# Tuning an antibody Fv against a SPOR domain, edit by edit

The target is a bacterial SPOR domain-containing protein, possibly only one domain of it; SPOR domains are best known for binding peptidoglycan in the cell wall. The binder is an antibody Fv, a VH paired with a VL. Every structure here was modelled, and each edit's effect was read from how a prediction model judged the interface, not from an experiment. Whether any of these designs binds is unknown.

Target sequence: MPDAVKSRYVIQLERPGERVDMEFVRALLGGTGVELDAEYGPVPVNPGLGRFVVRGFASPEARALAERIPGIKFFADARQQPVD

Starting design: VH: EVQLVESGGGVVQPGRSLRLSCAASGFTFSRNGMHWVRQAPGRGLEWVAVISVVDSRTHYVDSVKGRFTISRDNSKNTLYLQMNSLRAEDTAVYFCASESEDLPNTIEYWGQGTLVTVSS VL: DIQMTQSPSSLSASVGDRVTITCRASQSVNIWLNWYQQKPGKAPNLLIFAGSFLLSGVPSRFSGSGSGTEFTLTISSLQPEDFAAYYCLQTYSTPATFGQGTRLEIK

This is the structural model for those sequences.
Amino acid sequence: MPDAVKSRYVIQLERPGERVDMEFVRALLGGTGVELDAEYGPVPVNPGLGRFVVRGFASPEARALAERIPGIKFFADARQQPVD
Amino acid sequence: EVQLVESGGGVVQPGRSLRLSCAASGFTFSRNGMHWVRQAPGRGLEWVAVISVVDSRTHYVDSVKGRFTISRDNSKNTLYLQMNSLRAEDTAVYFCASESEDLPNTIEYWGQGTLVTVSS
Amino acid sequence: DIQMTQSPSSLSASVGDRVTITCRASQSVNIWLNWYQQKPGKAPNLLIFAGSFLLSGVPSRFSGSGSGTEFTLTISSLQPEDFAAYYCLQTYSTPATFGQGTRLEIK
Repeated sequence: MPDAVKSRYVIQLERPGERVDMEFVRALLGGTGVELDAEYGPVPVNPGLGRFVVRGFASPEARALAERIPGIKFFADARQQPVD
Repeated sequence: EVQLVESGGGVVQPGRSLRLSCAASGFTFSRNGMHWVRQAPGRGLEWVAVISVVDSRTHYVDSVKGRFTISRDNSKNTLYLQMNSLRAEDTAVYFCASESEDLPNTIEYWGQGTLVTVSS
Repeated sequence: DIQMTQSPSSLSASVGDRVTITCRASQSVNIWLNWYQQKPGKAPNLLIFAGSFLLSGVPSRFSGSGSGTEFTLTISSLQPEDFAAYYCLQTYSTPATFGQGTRLEIK
């Protein structure tokens, strides 16, 4: 099978009741294959919902594994994909 | 194609209750936060409530706290707004709105709204 | 709560004009500001997300800029279909809050 292409994502986490810092995110996404951007985030987006964003690179397989974790959603990085 | 269809609006007297429903299709309902937004006649948009994905956490604008309850049934792809102790200032078109599947932290999809009129 | 102050409240303009609408937040909303267009009797339509990114299918005459506390929607050459109401919405903090709106009317 051809190797999957990694794409850049904004990754939204919704983890109510957790202290979300970058070490937490690394631990949460560890083993999925997601490569986190250490220079970005986690940015609070709706702290009342426990919602934060980070950025990273992932293959389709890494994304699929990470999205099995409750509260994880991947979005194409908007700066890469304001689409035609 | 994403569709959101509100129902349950009508004319009611102050102090009464209504329950709004919003039938959703064309996206994975259970993975997206859902919102109610209202617009009084001739007025601007006012955000009313959200129900999140994880633990179905809810938040409300202050003017409806204790009177309105947002809820969802993921098995039916349906969002609800229970509106109790209605007041004249609650008169508005109520829109169901969904967060985007493709755009982070963005309310993208809207229904056409259902009118609630609170009048004696 | 974060208040959004939108200006102007109304604007009269002619086809072909360049128009600018501004939203100011009472505290930083990072980039998490959306712009919506609403025509009479219709639901709002998303134009711009995350401050500056144009939704697919929205004409290129629309643009957004800003971050933090000040955001601008620009229509570079106004067309007849652009006469509508416009709203900004911050989604950075709950409760989410709209600006009070701008009614763009034909001169």

Numbering runs sequentially along each chain, so it will not match standard antibody schemes.

In the starting model, VH covered most of the site. In CDR-H1, Arg31 formed a salt bridge with target Glu67 and Asn32 hydrogen-bonded to target Lys73. CDR-H2 lay along target Glu14 and Pro16, with His59 reaching target Gly48 and Leu49. In CDR-H3, Glu99 paired with target Arg51, while Pro104 packed against target Phe75. VL added Trp32 and Tyr92 against target Val45, Thr94 hydrogen-bonded to target Asn46, and Phe53 against target Arg79. The site therefore mixes greasy patches with positive charges, mainly Arg51 and Lys73.

## VH L103H

Leu103 sits in CDR-H3, where it made only slight contact with target Phe75. The edit replaced a greasy side chain with a polar, aromatic one.

The variant was a better predicted binder than the starting design and became the parent sequence. His103 still only grazed Phe75, so the contacts do not explain the gain.

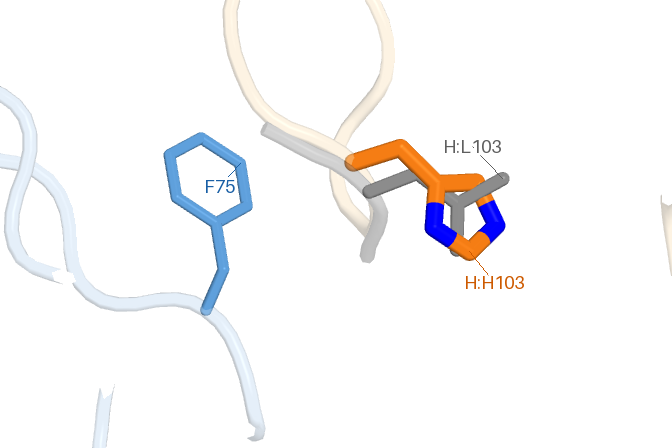
VH L103H beside target Phe75, with the old side chain in gray, the new one in orange and the target in blue. Throughout, dashed lines are the polar contacts of just the one model drawn; the text goes by what most predictions agree on, which may be fewer bonds.

## VH E101D + VL Y92F

Glu101, in CDR-H3, lightly touched target Phe75. Tyr92, in CDR-L3, packed on target Pro44 and Val45. One edit shortened an acid; the other removed a hydroxyl.

Predicted affinity rose, and both edits were carried forward. Asp101 now formed a salt bridge with target Lys73, and Phe92 packed on Pro47 as well as Pro44 and Val45. The new charge pairing probably helped, though the two edits were not tested apart.

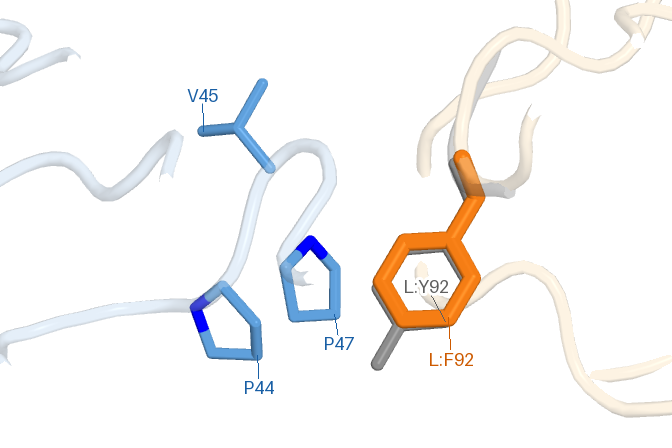
VL Y92F, with target Pro44, Val45 and Pro47.

## VH D102L + VL F92Q

Asp102, in CDR-H3, made slight contact with target Phe75, and Phe92 held its packing on Pro44, Val45 and Pro47. The edits made the first position greasy and the second polar.

This variant scored below the parent sequence, which stayed in place. Leu102 touched Phe75 no more than Asp102 had, while Gln92 kept only loose contacts around Pro44 to Pro47. The likely reason is that a polar amide is a poor substitute for an aromatic ring on a greasy patch. New contacts from VH Asp55 and His59 did not make up the difference.

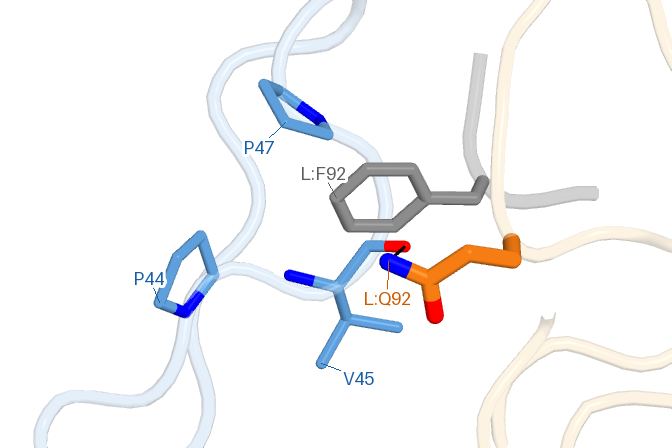
VL F92Q, with target Pro44, Val45 and Pro47.

## VH S52G + VL S93R

Ser52, in CDR-H2, hydrogen-bonded to target Glu14. Ser93, in CDR-L3, only brushed target Asn46. One edit removed a side chain; the other added a long, positive one.

The score was essentially level with the parent sequence, and neither edit was kept. Gly52 lost the hydrogen bond, while Arg93 packed on target Pro47, where Phe92 no longer did. VH also gained a few contacts, including Val50 on target Leu49, so gains and losses may simply have cancelled.

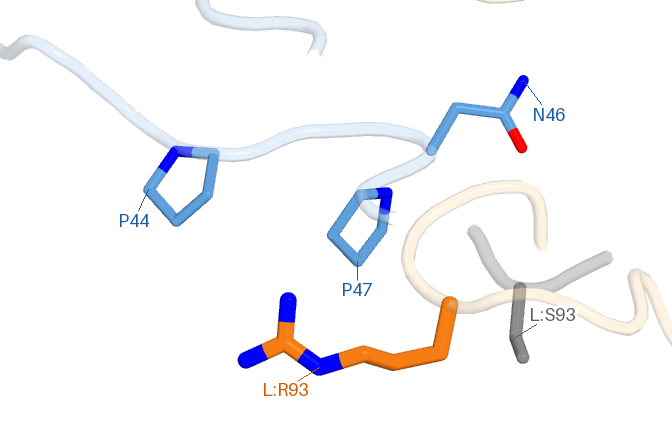
VL S93R, with target Pro44, Asn46 and Pro47.

## VH D102E + VL T94E

Asp102 still made only slight contact with Phe75, and Thr94, in CDR-L3, hydrogen-bonded to target Asn46. The first edit lengthened an acid; the second introduced one.

The variant scored above the parent sequence and replaced it. Glu102 touched Phe75 as lightly as before. Glu94 packed on Asn46, hydrogen-bonded to it through its own backbone, and used its side chain to hydrogen-bond to the backbone of target Gly48. That longer, acidic side chain is the likelier source of the gain, although the edits came as a pair and some contacts elsewhere were lost, including Ser52's hydrogen bond to Glu14.

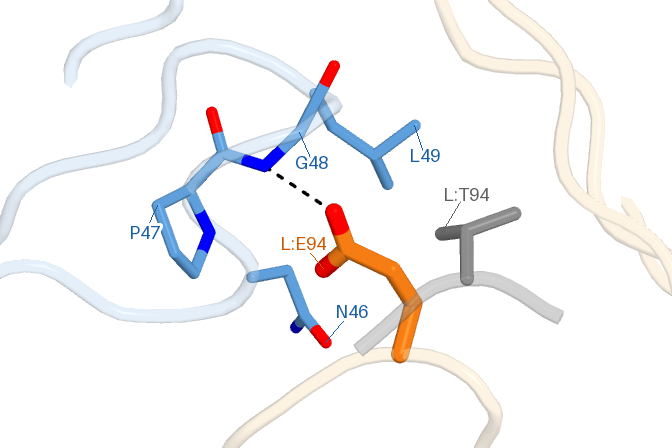
VL T94E, with target Asn46, Pro47, Gly48 and Leu49.

## VH S100G + VH P104V

Both positions lie in CDR-H3. Ser100 hydrogen-bonded to target Lys73 through its backbone, and Pro104 packed on target Val10 and Phe75.

Predicted affinity held steady, and the parent sequence was retained. Gly100 kept its hydrogen bond, as expected of a contact that does not use the side chain. Val104 kept Phe75 but lost Val10. Since valine is also compact and greasy, it probably preserved most of what proline offered.

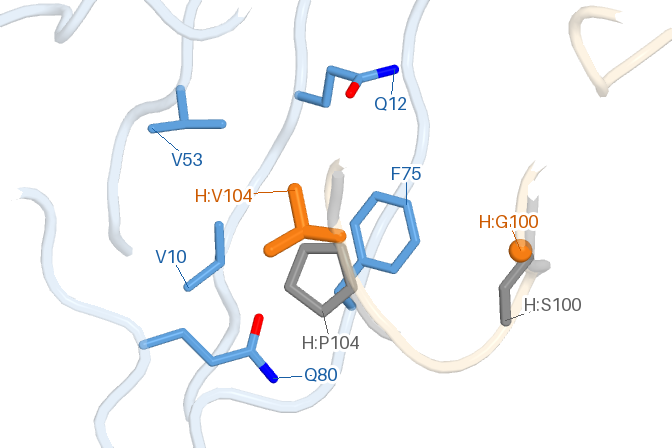
VH P104V and S100G, with target Val10, Gln12, Val53, Phe75 and Gln80.

## VH P104A + VL S93G

Pro104 again packed on Val10 and Phe75, and VL Ser93 brushed Asn46 and Pro47. Both edits trimmed side chains.

This was a poorer predicted binder, and the parent sequence stood. Ala104 held on to Phe75 only, and Gly93 had no steady contact. Hydrogen bonds to Asn46 from VH Asn105 and the VL Thr91 backbone also disappeared. Val104 had lost the Val10 contact at no cost, so that loss alone is not the answer; alanine's smaller greasy surface may be, but Gly93 could share the blame.

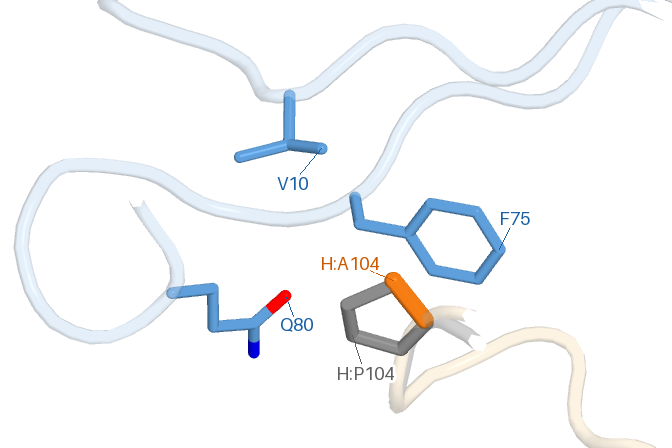
VH P104A, with target Val10, Phe75 and Gln80.

## VH R57K + VL A50V

Arg57, in CDR-H2, packed on target Pro16 and Leu49. Ala50, in CDR-L2, had no steady contact with the target.

The result was a near tie, and neither edit was adopted. Lys57 packed on the same two residues, and Val50 stayed out of contact. Lysine is also long and positive, which probably explains why the swap mattered so little.

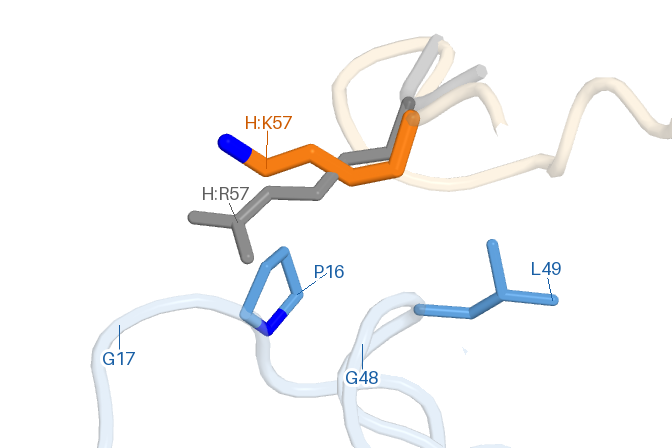
VH R57K, with target Pro16, Gly17, Gly48 and Leu49.

## VH E102R + VL E94Q

Glu102 made its slight contact with Phe75, while Glu94 held Asn46 and the backbone of Gly48. Here one acid became a base and the other a neutral amide.

Predicted affinity fell, so both glutamates remained. Arg102 still only grazed Phe75. Gln94 packed on Asn46 but lost both of Glu94's hydrogen bonds, despite being nearly the same size. This suggests that the acid's charge matters at position 94, though Arg102 may have contributed to the drop.

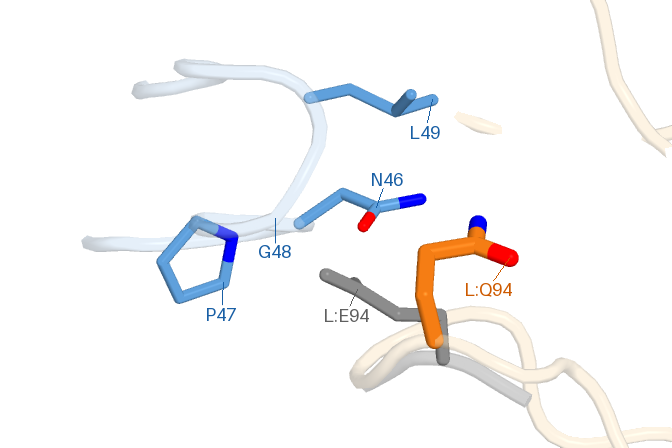
VL E94Q, with target Asn46, Pro47, Gly48 and Leu49.

## VH S52G + VL F53L

S52G returned with a different partner. Ser52 now packed on target Leu49, and Phe53, in CDR-L2, packed on target Ala78, Arg79 and Gln80.

The pair made a better predicted binder and became the new parent sequence. Oddly, direct contact shrank at both sites: Gly52 only brushed Glu14 and Leu49, and Leu53 kept Ala78 alone. VL Glu94 did gain a hydrogen bond to the backbone of Leu49, which may have helped, but the contacts do not fully account for the improvement.

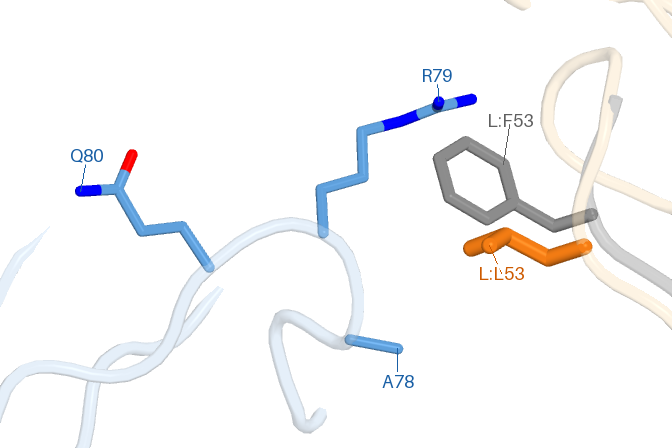
VL F53L, with target Ala78, Arg79 and Gln80.

## VH D101L + VH P104R

Asp101 held its salt bridge with target Lys73, and Pro104 packed on Phe75. The edits replaced the acid with a greasy residue and the proline with a long, positive one.

The variant scored far below the parent sequence, which was kept. The model could not place either new side chain reliably, so there are no new contacts to interpret. Leucine cannot pair with Lys73's charge, which is a likely part of the loss; how much Arg104 added is unknown.

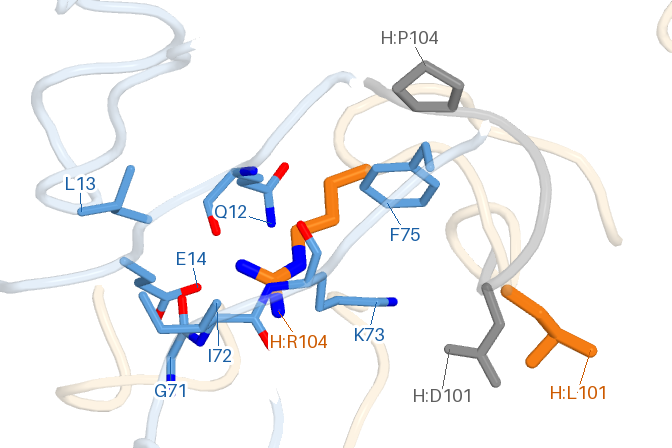
VH P104R and D101L laid onto the earlier design's pose, with target Gln12, Leu13, Glu14, Gly71, Ile72, Lys73 and Phe75.

## VL F92Y + VL E94T

These edits restored the starting residues at two CDR-L3 positions. Phe92 packed on Val45 and shared a backbone-to-backbone hydrogen bond with Asn46. Glu94 packed on Asn46 and Gly48 and hydrogen-bonded to the backbones of Gly48 and Leu49.

Predicted affinity dropped sharply, and the parent sequence was unchanged. Tyr92 kept the backbone bond but not the packing, and Thr94 was left with one hydrogen bond to Asn46. Threonine is probably too short to replace glutamate's reach, but the pair cannot be divided into separate effects.

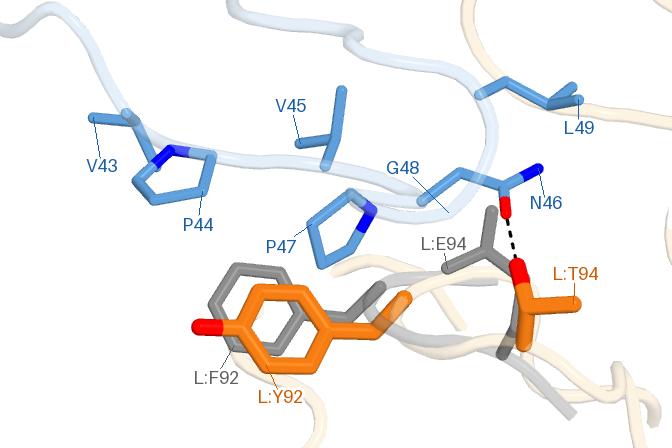
VL F92Y and E94T, with target Val43, Pro44, Val45, Asn46, Pro47, Gly48 and Leu49.

## VL S52T

Ser52 of VL, in CDR-L2, had no steady contact with the target. The edit added a single methyl group.

The score barely moved, and serine stayed. Thr52 found no steady contact either, which fits the lack of effect.

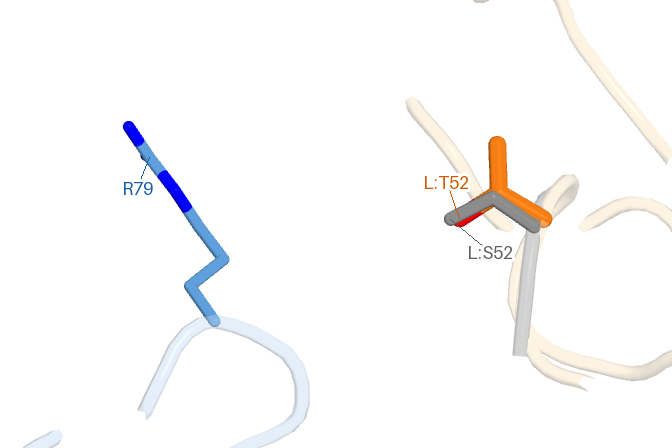
VL S52T, with target Arg79.

## VH S100V + VL G51D

Ser100 hydrogen-bonded to Lys73 through its backbone, and Gly51, in CDR-L2, had no steady contact.

This variant matched the parent sequence without displacing it. Val100 kept the backbone bond, and Asp51 formed a salt bridge with target Arg79. The new pairing brought no visible benefit, perhaps because stripping water from two charges cost as much as it returned.

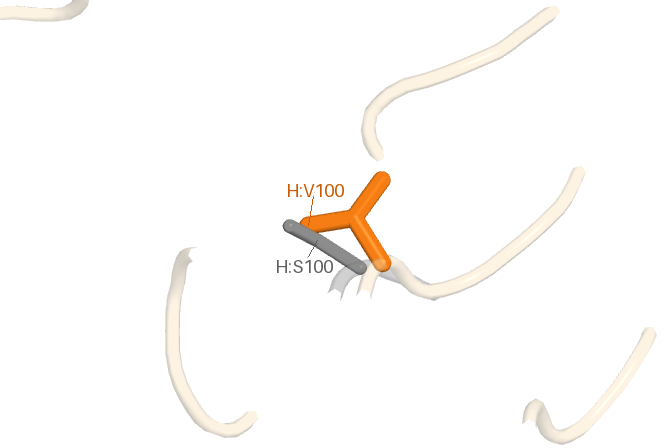
VH S100V, with no target residue close enough to be drawn.

## VL I31Y + VL T91R

Ile31, in CDR-L1, lightly touched target Arg55. Thr91, in CDR-L3, hydrogen-bonded to Asn46 through its backbone.

The variant was a poorer predicted binder and was set aside. Tyr31 shifted to slight contact with target Tyr40 and Arg79. Arg91 kept the backbone bond but placed its positive charge near target Arg51, and that repulsion is a plausible cause. Nearby hydrogen bonds from Phe92 and Glu94 were lost too.

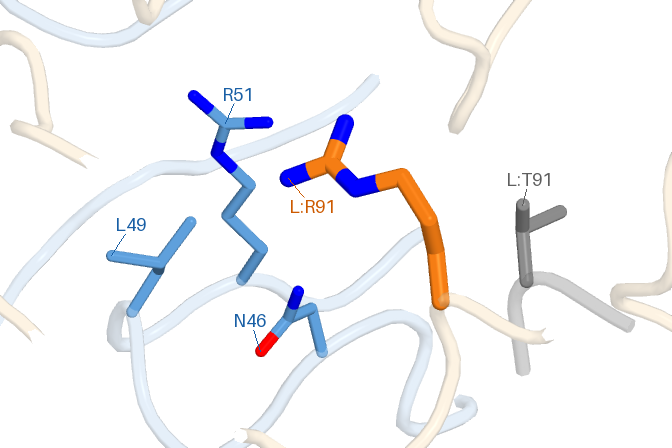
VL T91R, with target Asn46, Leu49 and Arg51.

## VL S52N

Ser52 of VL was still out of steady contact. Asparagine offered a longer, polar side chain.

Predicted affinity was practically unchanged, and the edit was not carried forward. Asn52 did hydrogen-bond to target Arg79, but one added polar contact here seems to be worth little.

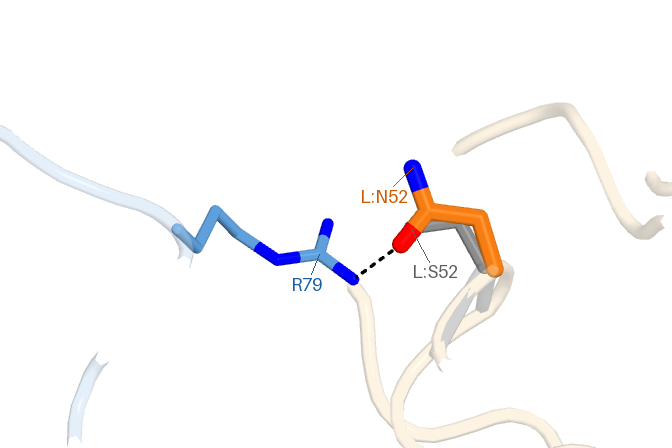
VL S52N, with target Arg79.

## VH G33I + VL S52R

Gly33, in CDR-H1, just touched target Arg51, and VL Ser52 had no steady contact. Both edits added bulk, and the second also added positive charge.

This variant scored below the parent sequence, which therefore remained the best. Ile33 packed on Leu49 and Arg51, yet VH Asn105 lost its hydrogen bond to Asn46 and VL Glu94 its packing on Gly48. The added bulk at position 33 may have disturbed these neighbours; Arg52 made no steady contact, but its part is untested.

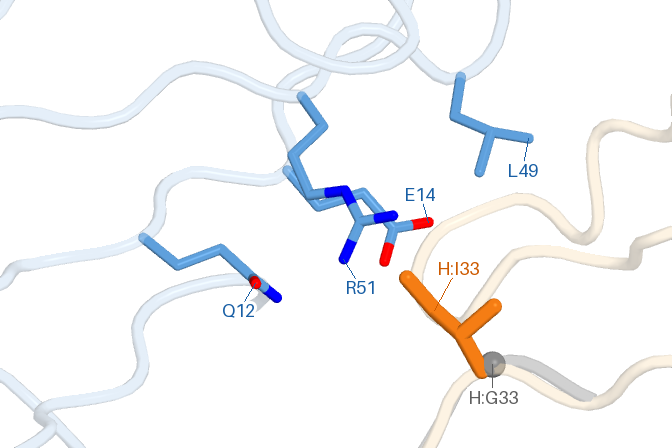
VH G33I, with target Gln12, Glu14, Leu49 and Arg51.

## The final design

The best design was the VH S52G + VL F53L variant, which also carried VH L103H, E101D and D102E and VL Y92F and T94E. It scored far above the starting design, with a confidently predicted interface.

Final design: VH: EVQLVESGGGVVQPGRSLRLSCAASGFTFSRNGMHWVRQAPGRGLEWVAVIGVVDSRTHYVDSVKGRFTISRDNSKNTLYLQMNSLRAEDTAVYFCASESDEHPNTIEYWGQGTLVTVSS VL: DIQMTQSPSSLSASVGDRVTITCRASQSVNIWLNWYQQKPGKAPNLLIFAGSLLLSGVPSRFSGSGSGTEFTLTISSLQPEDFAAYYCLQTFSEPATFGQGTRLEIK

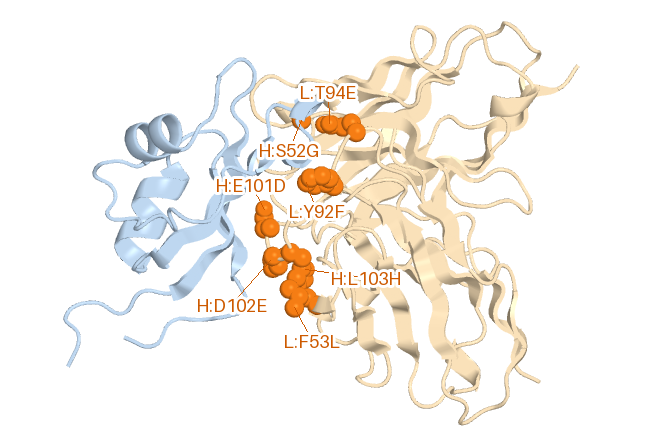
The whole final complex, with the target in pale blue, the binder in pale orange and the side chains that differ from the start as orange spheres.

## What this target wants from a binder

The predictions favor acids facing the target's positive charges. At VH 101, aspartate pairs with Lys73, and losing it was part of one of the steepest drops. VH Glu99 pairs with Arg51 throughout, though it was never varied.

VL 94 favors glutamate, which can reach the backbone around Gly48 and Leu49. Threonine and glutamine both appeared in weaker pairs. Next to it, VL 92 favors phenylalanine against the Pro44 and Val45 patch; glutamine and tyrosine fared worse, again always with a second edit.

VH 104 favors a compact, greasy residue against Phe75. Proline and valine scored alike, while alanine and arginine appeared in poorer variants. VH 33 seems best left as glycine.

Other positions are more forgiving. VH 100 contributes through its backbone and tolerated glycine and valine. VH 57 accepted either long, positive residue. Extra polar contacts with Arg79 from CDR-L2 brought no predicted gain.

The main things to avoid are positive charge near Arg51, polar replacements on the greasy patch, and the loss of the acids at VH 101 and VL 94. Counting contacts is not enough: the gains with VH L103H and with VH S52G + VL F53L came without richer contacts at the edited sites.